# Reading an antibody interface on a DUF3343 protein

The starting design was an antibody Fv set against a DUF3343 domain-containing protein from Actinomycetota. All structures and outcomes here were computed, not measured.

Target: MNESNCYVILFDSTHQALSGEKALKEGGIKHAVINTPREFSVDCGISLRVEPHLKDDAVSALDAGGVMHAGVEPYRSRWK

Starting design: VH: EVQLQQSGPELVRPGASMKISCKASGYTFTDYFMNWVKQSHGKNLEWIGLIFPREGFTSYNQKFKGKATLTVDKSSSTAYMELLSLTSEDSAVYYCARLDIETGDLLGGTYWGQGTTLTVSS VL: QAVVTQESALTTSPGETVTLTCRSSTGAITDFDQVNWVQEKPDHLFTGLIGGTSNRSPGVPARFSGSLIGDKAALTITGAQTEDEAIYFCALLLSFVWVFGGGTKLTVL

Antibody residues are marked HC (heavy chain) or LC (light chain) and numbered sequentially along each chain. Unmarked residues belong to the target.

HC CDR3 lay along the V33–N35 strand and reached R38, R49 and W79. HC CDR2 covered T14 and G45, while the light chain spanned L18, K25 and K30–V33. Each design was built on, and compared with, the best so far: the incumbent.

## The central strand and its flanks

The first design was HC E102→R + HC T103→V. The glutamate had formed a salt bridge with R49, hydrogen-bonded to N35 and S77, and touched I34 and W79; the threonine rested on N35. With this variant adopted, the binder was predicted to bind far more loosely. Valine still met N35, but arginine lost the polar bonds and sat near R49, suggesting charge repulsion.

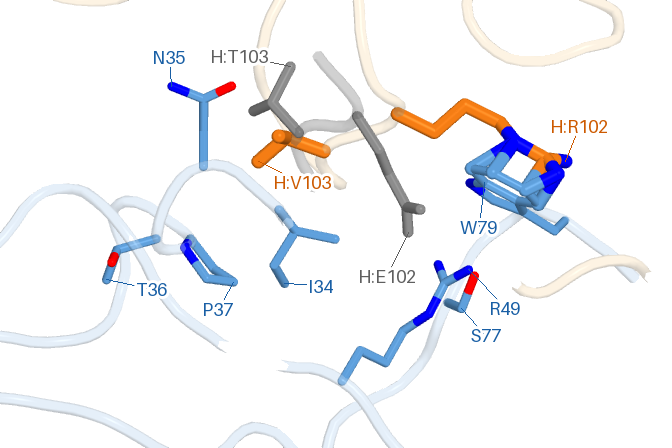
HC E102→R + HC T103→V near N35, R49 and W79, with old side chains gray, new ones orange and target residues blue. Each close-up shows one of several predicted models, with close polar atoms joined by dashes; the text counts only contacts that most of the models share.

In LC Q34→F + LC S95→R, the outgoing residues had hydrogen-bonded to the V33 backbone and K25, respectively. Owing to the pair, the modelled complex weakened. Phenylalanine leaned on A32 and arginine paired with E21, apparently a poor trade for those bonds.

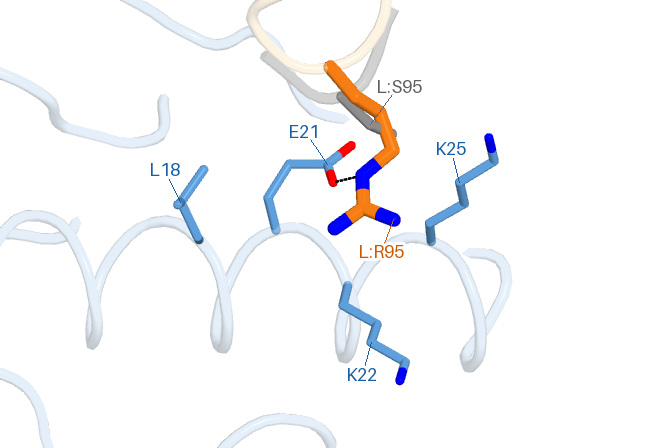
LC S95→R beside E21 and K25.

HC F52→Y + HC T103→S altered residues lying against G45 and N35. For predicted binding, the combination was neutral. Tyrosine only grazed T14 and G45, while serine kept N35, so the threonine methyl seemed dispensable.

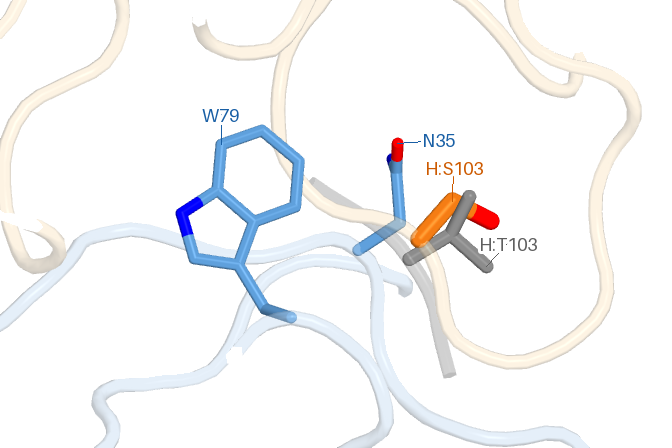
HC T103→S with N35 and W79.

Next came HC E55→Q + HC I101→Y. The glutamate had touched S13 and hydrogen-bonded to T14; the isoleucine lay along V33–N35. The change seemed to hurt predicted binding. Glutamine preserved the T14 bonds, whereas tyrosine bonded to N35 but left V33. The ring may have fitted the strand poorly, though neither replacement was tested alone.

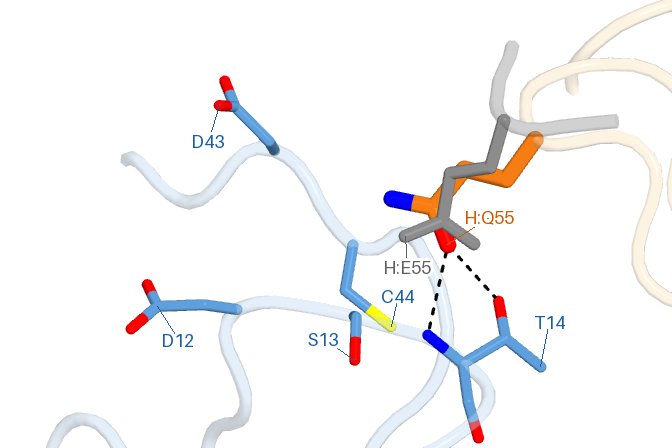
HC E55→Q near S13 and T14.

HC F57→H + HC T103→S replaced a ring resting on T14 and H15, along with the threonine on N35. This variant was expected to bind more loosely. Histidine touched T14 and L18. Since the serine had been tolerated earlier, the smaller, more polar ring was the likelier cause.

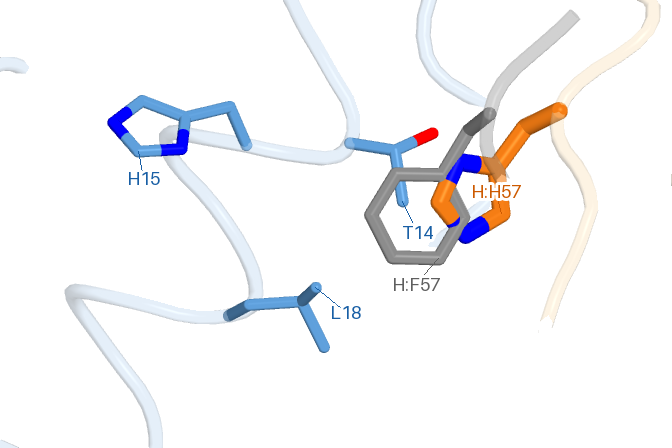
HC F57→H among T14, H15 and L18.

HC E102→Y + LC S95→N revisited the partners of R49 and K25. The computed complex weakened greatly. Asparagine held K25 and tyrosine retained most contacts, but the salt bridge vanished and nearby contacts with N35 and R38 slipped. The bulky ring may have unsettled the loop.

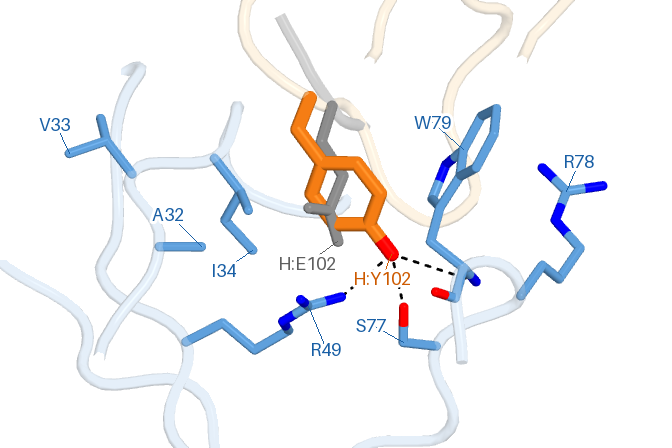
HC E102→Y beside I34, R49 and W79.

## Around R38, K30 and the target's tail

In HC D105→E + LC F32→I, the aspartate had paired with R38, and the phenylalanine had covered K30–A32, R49 and E51. For predicted binding, these replacements were neutral. Glutamate touched R38 without a salt bridge, and isoleucine kept only K30–A32. Heavy-chain gains at N35, I46 and W79 perhaps compensated.

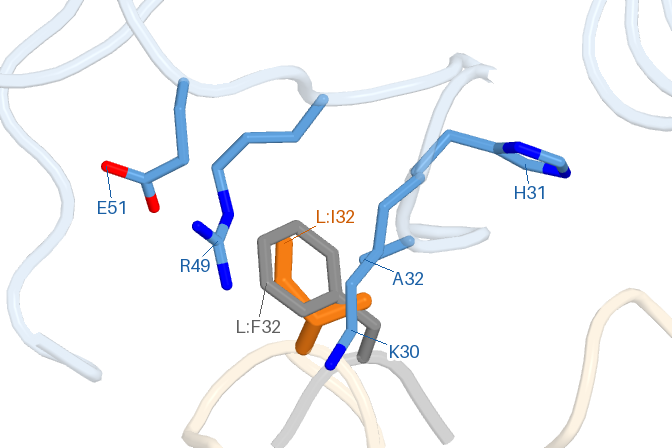
LC F32→I with K30, H31, A32, R49 and E51.

HC G104→L + LC N55→G changed a glycine brushing N35 and Y75, and an asparagine lying on W79. The change seemed to help predicted binding, and this design became the incumbent. The new glycine made no lasting contact, but leucine settled against I34, P37, R49, Y75 and S77, its backbone bonding to that of R78. Filling this partly hydrophobic patch probably contributed.

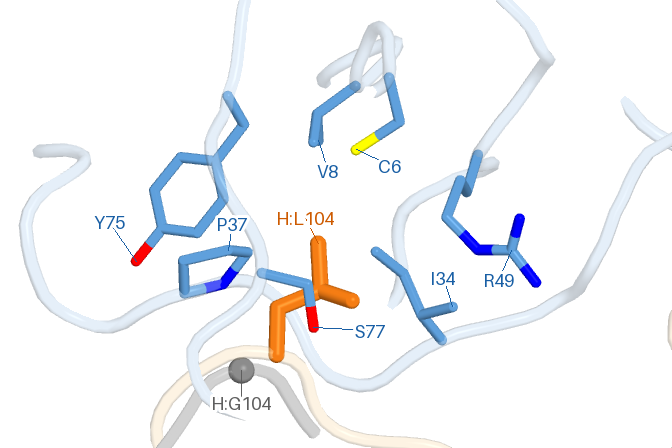
HC G104→L among I34, P37, R49, Y75 and S77.

HC E102→L + LC T30→E + LC L93→Q followed. The heavy-chain glutamate still engaged I34, N35 and R49; the other two had scarcely reached K30 and V33, respectively. The binder was predicted to bind more tightly, and all three replacements were carried forward. Leucine merely grazed R78, but the new glutamate paired with K30, despite nearby E51, and glutamine bonded to the V33 backbone. HC F33 also gained V33 and N35. These gains plausibly outweighed the lost salt bridges to R49 and R38.

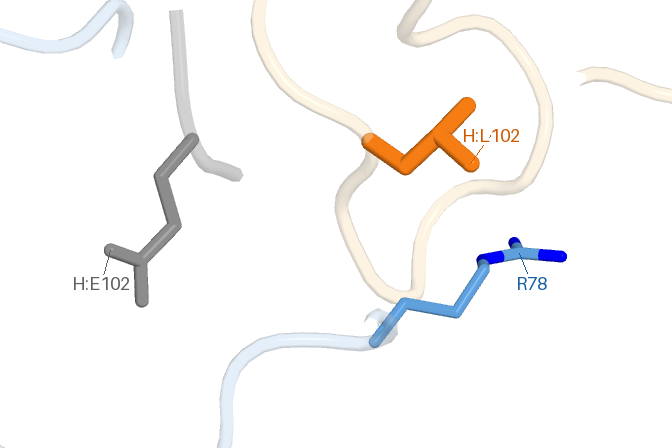
HC E102→L near R78, with the old binder laid onto the new pose.

## The helix face and the outer loops

In HC F57→V + HC L106→F, the original ring now lay on L18, and the leucine hardly reached R78. Owing to these replacements, the modelled complex weakened. Valine touched T14, L18 and I46, while the new phenylalanine found no stable partner. The local contacts did not explain the decline, although W79 contacts were lost elsewhere.

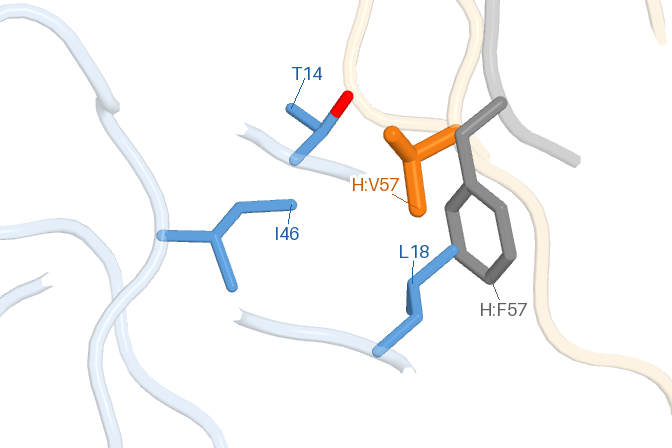
HC F57→V with T14, L18 and I46.

HC T103→V + LC E30→R + LC D33→Y replaced a threonine skimming Y75 and R78, and two acids paired with K30. For predicted binding, this was severely detrimental. Valine and tyrosine made no persistent contact, and arginine only brushed K30. Removing both acids from beside a lysine was the likely problem.

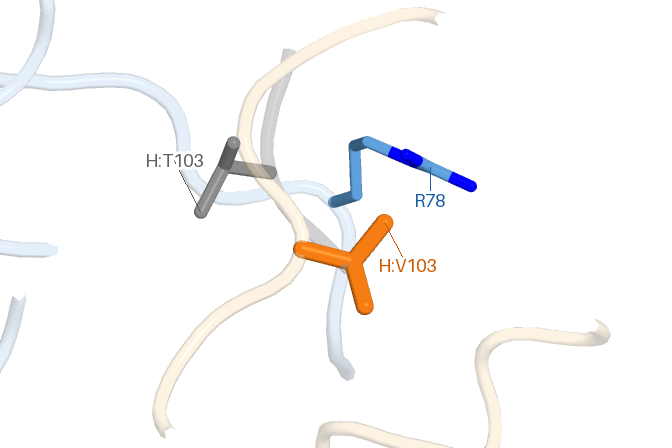
HC T103→V near R78, with the old binder laid onto the new pose.

In HC L106→Y + LC G55→R + LC S95→R, the first two had glancing contacts with R78 and W79, while serine hydrogen-bonded to E21 and K25. The change seemed to hurt predicted binding badly. Tyrosine reached N35, T36 and R38, and LC R55 had no regular partner. LC R95 paired with E21 but approached positively charged K25, perhaps suiting this mixed patch less than a neutral hydroxyl.

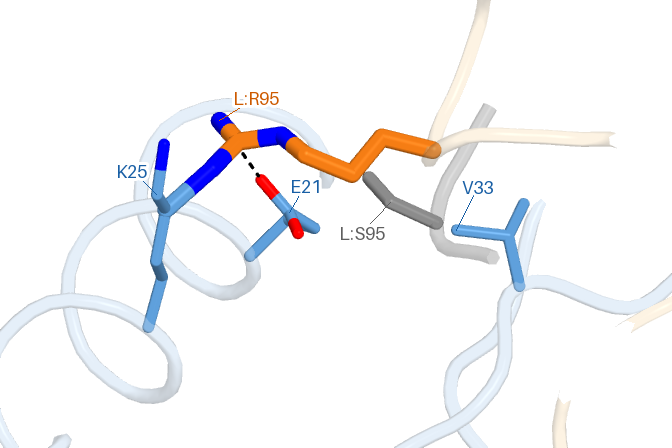
LC S95→R beside E21 and K25.

HC F52→S + LC E30→Q + LC T53→K altered the ring on G45 and I46, an acid paired with K30, and a threonine grazing W79. This variant was expected to bind much more loosely. Serine scarcely met N35 and G45, glutamine offered K30 only a hydrogen bond, and lysine remained peripheral. Lost packing and charge pairing may both have mattered.

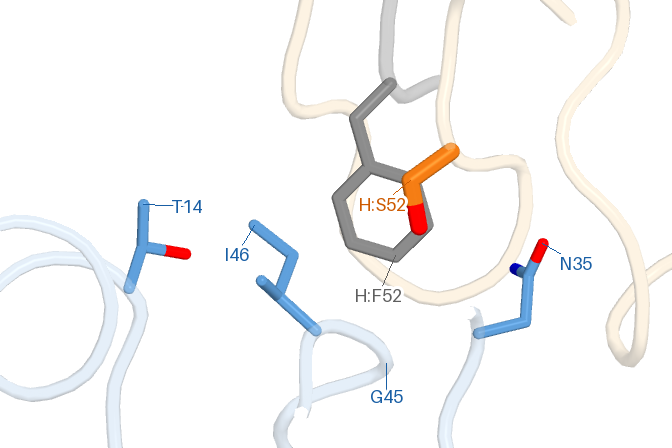
HC F52→S near T14, N35, G45 and I46.

## Between the strand and R78

In HC T103→D + LC Q93→R, threonine had lightly touched Y75 and R78, and glutamine had bonded to the V33 backbone. The computed complex weakened sharply. Salt bridges formed with R49 and E21, respectively, but the pose shifted and HC F33 lost V33 and N35. The new pairs apparently could not replace that hold on the strand.

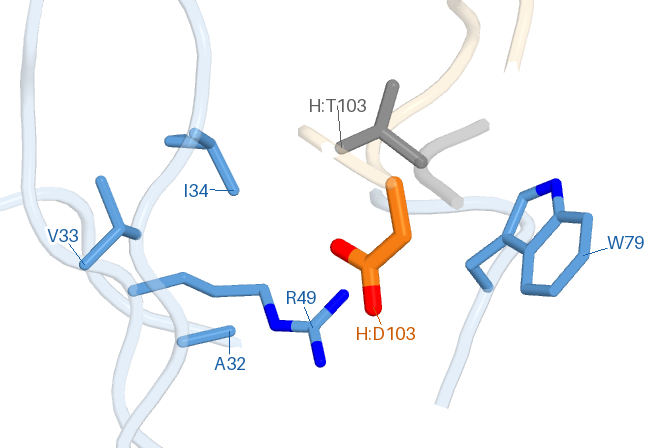
HC T103→D near I34 and R49, with the old binder laid onto the new pose.

HC T103→L + HC L106→P + HC G108→D changed two residues at the fringe of R78 and a glycine with no stable contact. For predicted binding, the trio was beneficial, and it became the incumbent. Leucine packed against I34 and bonded through its backbone to R78, while proline stayed off the target. The new aspartate and HC D100 both paired with R78. Hydrophobic cover and complementary charge probably helped, though their shares were not separated.

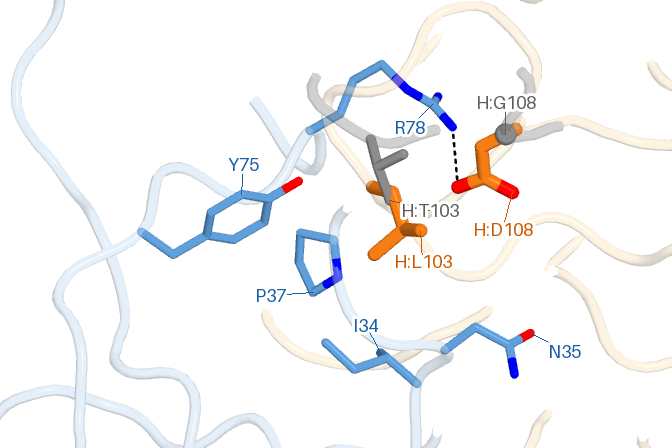
HC T103→L + HC G108→D with I34 and R78.

## What the target asks of a binder

That last design was the best overall, with a confidently modelled interface and far better predicted binding than the start. It carried HC E102→L + HC T103→L + HC G104→L + HC L106→P + HC G108→D + LC T30→E + LC N55→G + LC L93→Q.

Final design: VH: EVQLQQSGPELVRPGASMKISCKASGYTFTDYFMNWVKQSHGKNLEWIGLIFPREGFTSYNQKFKGKATLTVDKSSSTAYMELLSLTSEDSAVYYCARLDILLLDPLDGTYWGQGTTLTVSS VL: QAVVTQESALTTSPGETVTLTCRSSTGAIEDFDQVNWVQEKPDHLFTGLIGGTSGRSPGVPARFSGSLIGDKAALTITGAQTEDEAIYFCALQLSFVWVFGGGTKLTVL

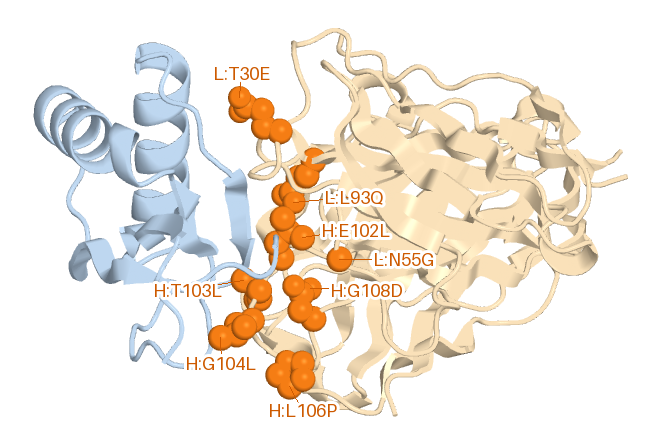
The whole final complex, with the target pale blue, the binder pale orange and side chains changed from the start as orange spheres.

The predictions favored an aliphatic stretch at HC 101–104, packing on I34 and making backbone bonds to Y75, S77 and R78. They favored aromatic rings at HC 33, HC 52, HC 57 and LC 96 around I46, and glutamines at LC 34 and LC 93 to bond with the V33 backbone. Acids suited the basic rim: LC 30 and LC 33 for K30, and HC 100 and HC 108 for R78. Serine at LC 95 served both E21 and K25.

They disfavored designs that removed the acids facing K30, shrank the HC CDR2 rings, put tyrosine at HC 101 or HC 102, or added arginine near this already basic surface. Because replacements always came in groups, these preferences remain inferences.